Target, a PPOX class F420-dependent enzyme from Actinomycetes: MVELNALVRARLAAPNFWHLATVNPDGSPQVTPMWVDVEGDHVMFNTSRGRVKEENLRRDPRVSLSCVAPENPYDRVEIRGRVVRFVEGDEAERCMDRLAKKYVGTDRYEWLVPGEQRVMVLVEPTRVRHVVGVEPFRPGILP

Starting nanobody, numbered sequentially: DVQLVESGGGLVQPGGSLRLSCAASESISNINLLAWYRQGPGEQRELVAVILRSGRAFYADSVKGRFTISRDNAKNMVYLLMSNLRPEDTAVYYCNRGTPLPWGQGTQVTVSS

Predicted complex (target, then binder):
């Protein structure tokens, strides 16, 4: 386990979108955008039973997450980690409500699908990179 | 461009307290992440504390429990209340954003008996 410093915790705690990578059965990558937060020393996100990413993580707990700052695409955080806990039931639903409040401002997640089972996922970080400092993108510069 | 100007530093004895101020030239209400950094003699600049637009705050382990960051969006101010100061807290303190703008002059804090 590696420690999450205050800037990385803040990036997770703010309503940023993170791209989550998981490993498919054939070894190919899957990447999707996710709502996230920080819980203690873990990265947290929420998904549903039966989603490709959920099934991938139950089989292979390795994850990678990436986020750029909204105001500077060259301010980026990469987190590599492994899933250490899946949480279901009422706690997972309350977690989804907390995420809905953070990201869209509502007290409850308003897009529940009947029969859908929410899964709260906790990730232990194994590597964290925070890189700031390339020149801003300049229009008209091509390779 | 917002400019951030630090003030409130000084000489204090170990165990003492100071409040640093950071005045912004423009509104900070839309700035998601405001932070205090510090740089001691011969050291790299290090993060001290971060505050989000929501008011949620995060601290370096070396200052947790002793320092408090706050923001006043109406006054365009960021504060760092430092308590139980130690000689190791001696540094120039800088206010900035999560993605730093050019650094200002900072404000010197010296903790010495």
């Amino acid at each position: 386990m590696v420690e999450l410093n205050a800037l990385v915790r803040a990036r997770l705690a703010a309503p940023n979108f993170w791209h989550l990578a998981t490993v498919n059965p054939d070894g190919s990558p899957q990447v999707t955008p996710m709502w996230v937060d920080v819980e203690g020393d873990h990265v947290m996100f929420n998904t549903s039973r039966g989603r490709v990413k959920e099934e991938n993580l139950r089989r292979d707990p390795r994850v990678s997450l990436s986020c750029v700052a909204p105001e500077n695409p060259y301010d980026r955080v990469e987190i590599r980690g492994r899933v250490v806990r899946f949480v279901e039931g009422d706690e997972a639903e309350r977690c989804m409500d907390r995420l809905a409040k953070k990201y869209v401002g509502t007290d409850r997640y308003e897009w529940l699908v009947p029969g859908e089972q929410r899964v709260m996922v906790l990730v232990e970080p194994t590597r964290v990179r925070h890189v700031v400092g390339v020149e801003p993108f300049r229009p008209g510069i091509l390779p | 461009d917002v400019q951030l100007v630090e003030s409130g530093g000084g000489l204090v004895q170990p165990g003492g307290s100071l409040r640093l101020s950071c005045a912004a030239s423009e509104s900070i209400s839309n700035i998601n992440l405001l932070a205090w950094y510090r740089q001691g003699p011969g050291e790299q600049r290090e993060l001290v504390a971060v505050i989000l637009r929501s008011g949620r705050a995060f601290y370096a382990d070396s200052v947790k429990g002793r320092f408090t960051i706050s923001r006043d969006n109406a006054k365009n101010m960021v504060y760092l209340l430092m308590s139980n100061l130690r000689p190791e807290d001696t540094a120039v303190y800088y206010c900035n954003r999560g993605t730093p703008l050019p650094w200002g002059q900072g404000t010197q804090v010296t903790v010495s008996s």

The site centred on a target helix bearing Ala6, Leu7, Arg9, Ala10 and Ala13. The binder covered it with framework Leu47, CDR1 Leu33 and CDR2 Val50, Leu52 and Phe58. Binder Arg56 formed a salt bridge with target Asp37, while CDR3 Thr99 met target Asn72 and Asp75. All structures and binding effects here were computed, not measured.

## L52R + Y59I + T99L

This mutant was predicted to be strongly deleterious and had no reliable pose. In the parent sequence, Leu52 lay against target Ala10, Ala13 and Ala14, Tyr59 grazed Ala6, and Thr99 hydrogen-bonded to Asp75. Placing a charge on the alanines or losing that bond may have hurt.

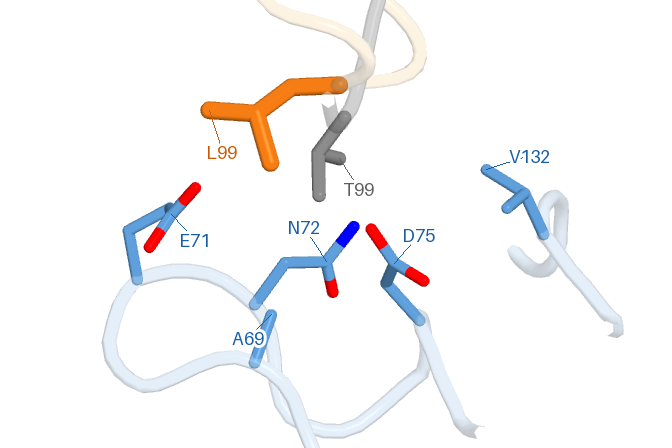
T99L on the parent's pose near target Asn72 and Asp75, with the old side chain gray, the new one orange and target residues blue. Dashes in these pictures mark polar contacts in a single prediction; the description keeps to bonds found in a majority of the models.

## V50T

V50T gave a large predicted loss, and the model could not place the binder with confidence. Val50 had rested on target Ala6, Leu7 and Ala10. Threonine is similar in shape but swaps a methyl for a hydroxyl, which probably found no partner on this nonpolar patch.

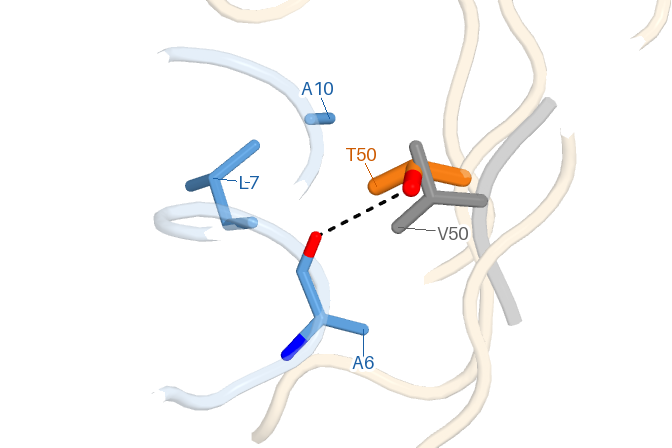
V50T with target Ala6, Leu7 and Ala10.

## L33E

L33E was predicted to be beneficial and became the parent sequence. Leucine had touched target Leu7 and Ala10, whereas glutamate lay along Arg11 and formed a salt bridge with it. Pairing that charge apparently outweighed the lost hydrophobic contact.

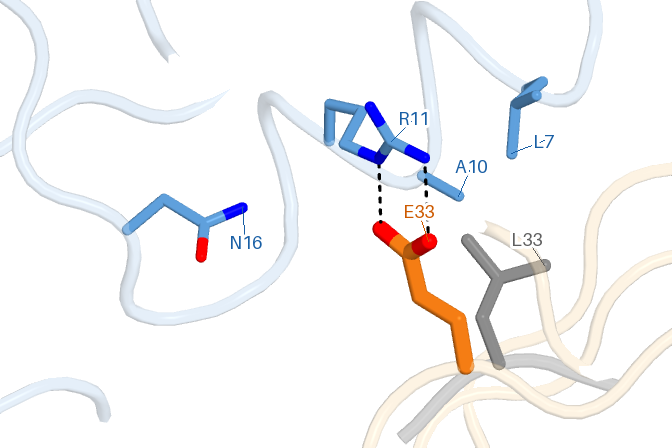
L33E with target Leu7, Ala10 and Arg11.

## R56H + F58D + Y59F

The triple mutant ranked far lower, with no dependable pose. It removed Arg56, the partner of target Asp37, and put a carboxylate where Phe58 had covered Ala6, Arg9, Ala10, Ala13 and Val38. Either change seemed more costly than altering the peripheral Tyr59, though none was tested alone.

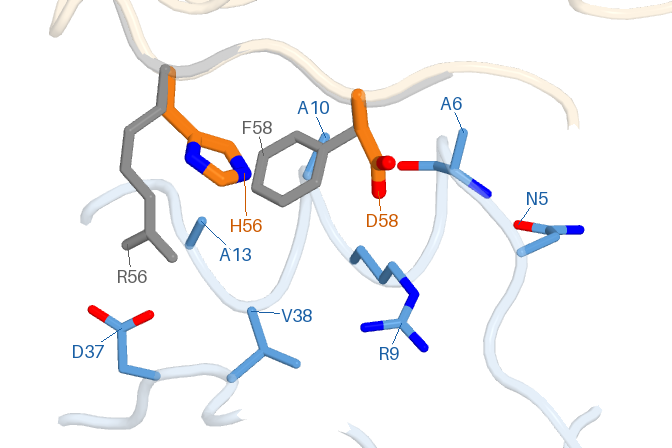
F58D and R56H on the parent's pose, near target Ala10, Ala13 and Asp37.

## V50R + R56K

By the model, this pair was much less likely to bind, and its placement was uncertain. Lysine kept the charge that had paired with target Asp37. The likelier problem was Arg50, bulky and charged where valine had fitted against the helix.

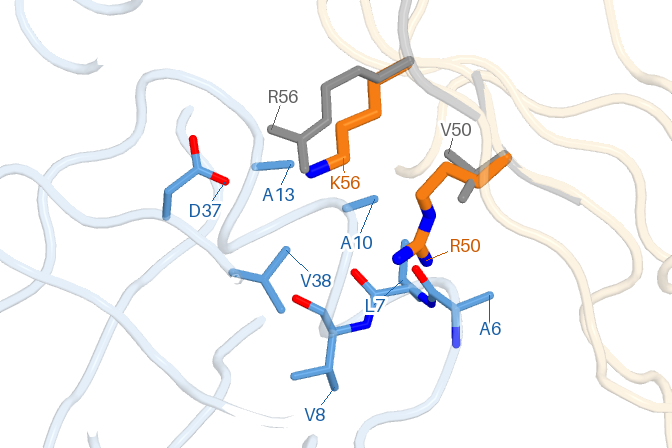
V50R and R56K on the parent's pose, near target Leu7, Ala10 and Asp37.

## G98Q + T99N + P100W

These CDR3 mutations were expected to hurt. In a shifted pose, Trp100 made more contact than proline had, reaching target Ala69, Glu71, Asn72 and Asp75, while Gln98 stayed marginal. However, Asn99 lost threonine's hydrogen bonds to target Arg11 and Asp75, and binder Glu33 no longer lay along Arg11. Those losses may have outweighed the tryptophan's contribution.

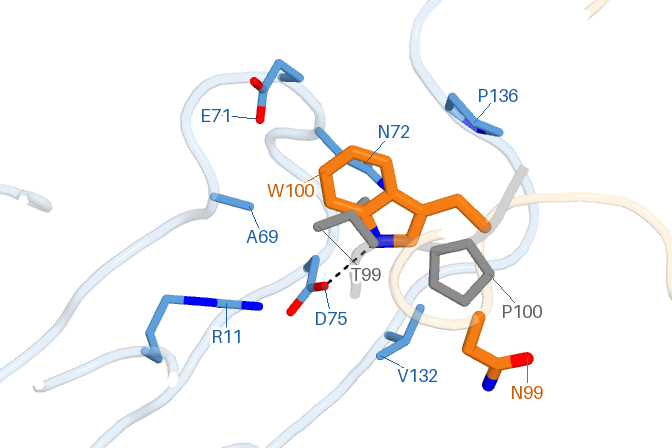
P100W and T99N with target Arg11, Asn72 and Asp75.

## L52V + T99Y + P100T

This combination brought a predicted gain and was carried forward. Val52 kept target Ala10 and Ala14 but left Ala13. Tyr99 traded threonine's hydrogen bonds for a backbone bond to Asn72 and contact with Val132, and Thr100 only brushed the target.

The pose shifted, bringing binder Asn32 against target Ala14 and Pro15 and into a hydrogen bond with Asn16. This new CDR1 contact may have helped, but no single mutation could be credited.

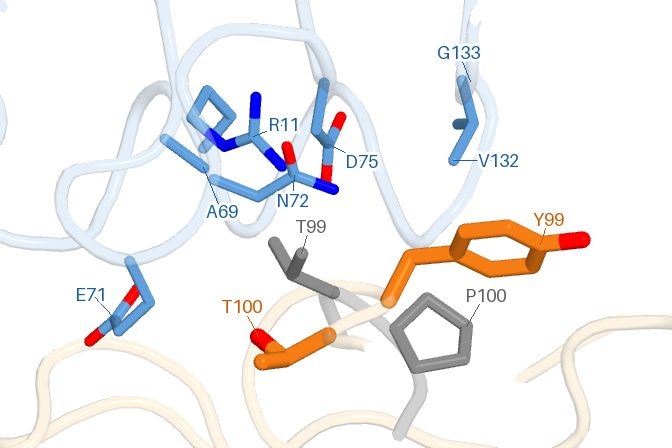
T99Y and P100T with target Glu71, Asn72 and Val132.

## E33Q

E33Q ranked lower than the parent sequence. Glu33 had held both a salt bridge to target Arg11 and a hydrogen bond to Asn16, and glutamine kept neither. Because the two side chains are nearly the same size, the negative charge appeared to be what mattered.

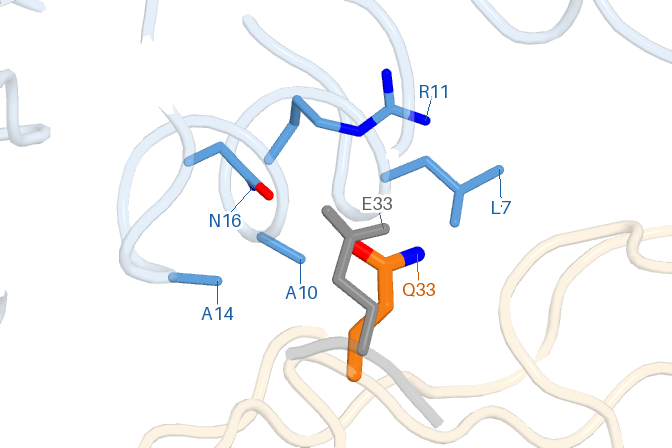
E33Q with target Arg11 and Asn16.

## V50I + F58Q

A large loss was predicted for this pair. Ile50 touched target Ala10 as valine had. Gln58 still met Ala6, Arg9 and Ala10 but lost Ala13, and binder Leu47 left Ala6. A flexible polar amide was probably a poor substitute for a flat ring over these alanines.

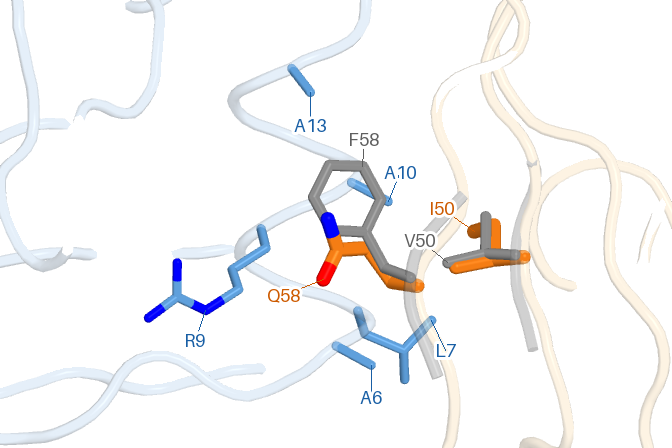
F58Q and V50I with target Ala6, Ala10 and Ala13.

## E33L + F58Y + T100V

This mutant was expected to hurt badly. Leu33 touched target Ala10 but gave up the bonds to Arg11 and Asn16. Tyr58 kept the ring's contacts, and Val100 settled against Glu71. Losing Glu33 fitted the earlier results at that position, although the other mutations may have added to the cost.

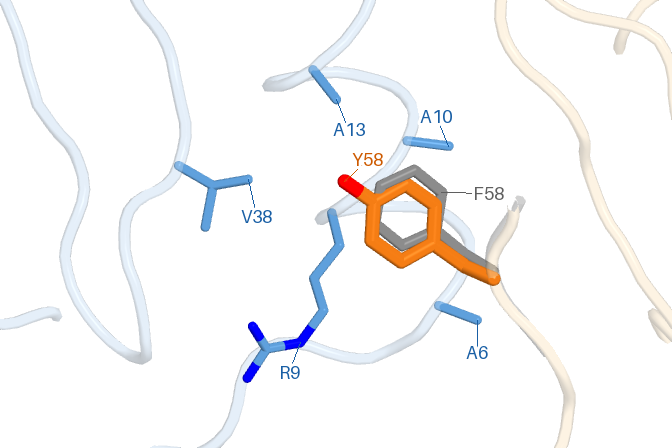
F58Y with target Ala6, Arg9, Ala10 and Ala13.

## V50A + F58I

The double mutant ranked far below the parent sequence and yielded no trustworthy pose. Both positions stayed nonpolar, but each lost bulk over target Ala10. Hydrophobicity alone seemed insufficient without the shape to cover the helix.

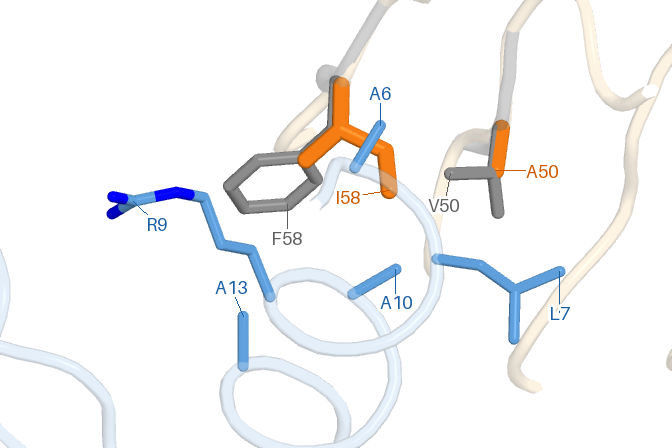
F58I and V50A on the parent's pose, near target Ala6, Ala10 and Ala13.

## V50I + R53P + Y59M

These mutations were predicted to be neutral and were not kept. Ile50 added target Leu7 to its Ala10 contact, Pro53 lay against Pro15 as arginine had, and Met59 remained peripheral. Binder Arg97 lost its salt bridge to target Glu71. The tolerance of Ile50 here suggested that F58Q had driven the loss in V50I + F58Q.

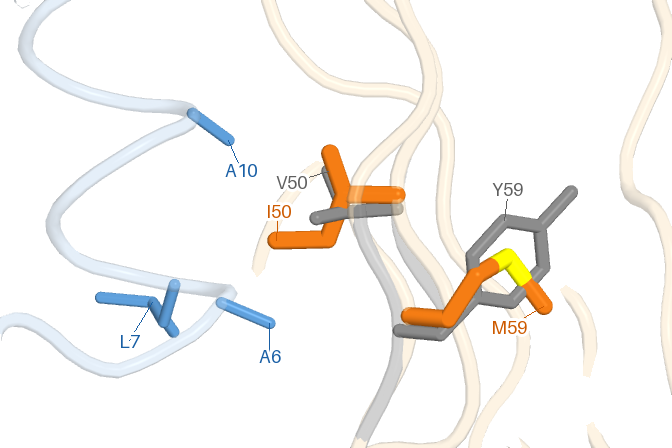
V50I and Y59M with target Ala6, Leu7 and Ala10.

## S54D + G98P

The model found this mutant more likely to bind, and it became the parent sequence. Gly98 had only skimmed target Asn72 and Asp75, whereas proline sat against Leu7 and may have stiffened CDR3. Position 54 made no stable contact before or after. Binder Val50 regained target Ala6, Val52 regained Ala13, and Arg56 hydrogen-bonded to the Ala13 backbone, though the Leu47–Ala6 and Tyr99–Val132 contacts were lost. Proline was the more obvious contributor, but was not tested alone.

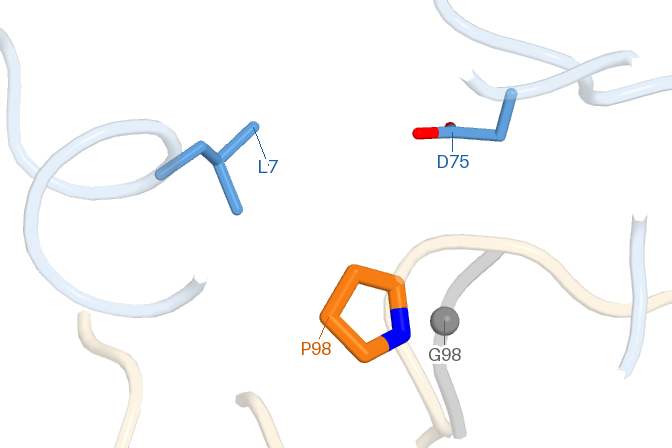
G98P with target Leu7 and Asp75.

## R53S

R53S was predicted to be highly deleterious. Serine scarcely reached target Pro15, and binder Tyr99 moved from Ala69, Pro70 and Asn72 to Leu7, His130 and Val132. Since proline had been tolerated, nonpolar contact with Pro15 probably mattered more than charge. The local contacts did not explain why Tyr99 moved.

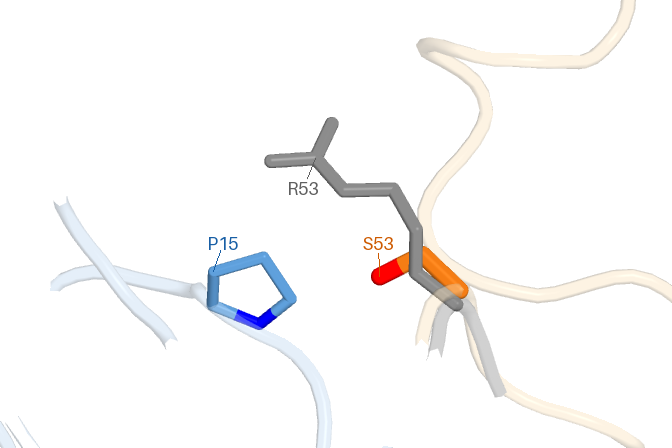
R53S with target Pro15.

## V52M + R97H

This pair gave a predicted loss. Met52 touched the same target alanines as valine, but His97 lost the salt bridge to Glu71. Binder Asn32 also lost target Ala14 and Asn16, and Glu33 no longer lay along Arg11. The salt bridge had disappeared in the neutral mutant too, so the weakened CDR1 contacts may have counted for more.

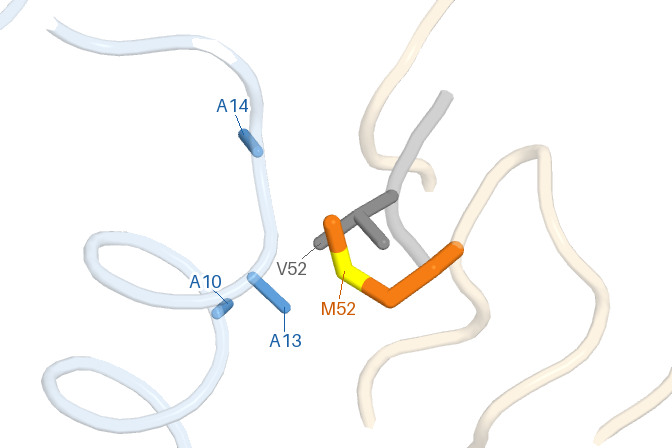
V52M with target Ala10, Ala13 and Ala14.

## Final design and target preferences

The best design carried L33E + L52V + S54D + G98P + T99Y + P100T. It ranked far above the start, with a confidently predicted interface.

Final sequence: DVQLVESGGGLVQPGGSLRLSCAASESISNINELAWYRQGPGEQRELVAVIVRDGRAFYADSVKGRFTISRDNAKNMVYLLMSNLRPEDTAVYYCNRPYTLPWGQGTQVTVSS

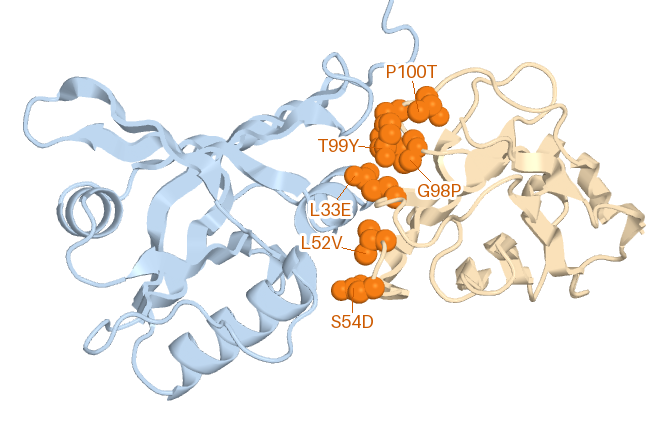
The final complex, with the target pale blue, the binder pale orange and side chains changed from the start as orange spheres.

The predictions favored a close nonpolar cover for the target's alanine-rich helix: valine or possibly isoleucine at binder position 50, Val52 and Phe58, with Leu47 and Pro98 against target Leu7. Around that core, the clearest preferences were a negative charge at position 33 for target Arg11 and enough side chain at 53 to lie against Pro15. The best model also paired binder Asn32 with target Asn16, Arg56 with Asp37 and Arg97 with Glu71, and set Tyr99 against the Ala69–Asp75 stretch, though these roles were never isolated.

The predictions argued against a polar residue at 50, an uncharged one at 33 and serine at 53. Every mutant that replaced Phe58 also ranked far lower, although each carried other mutations.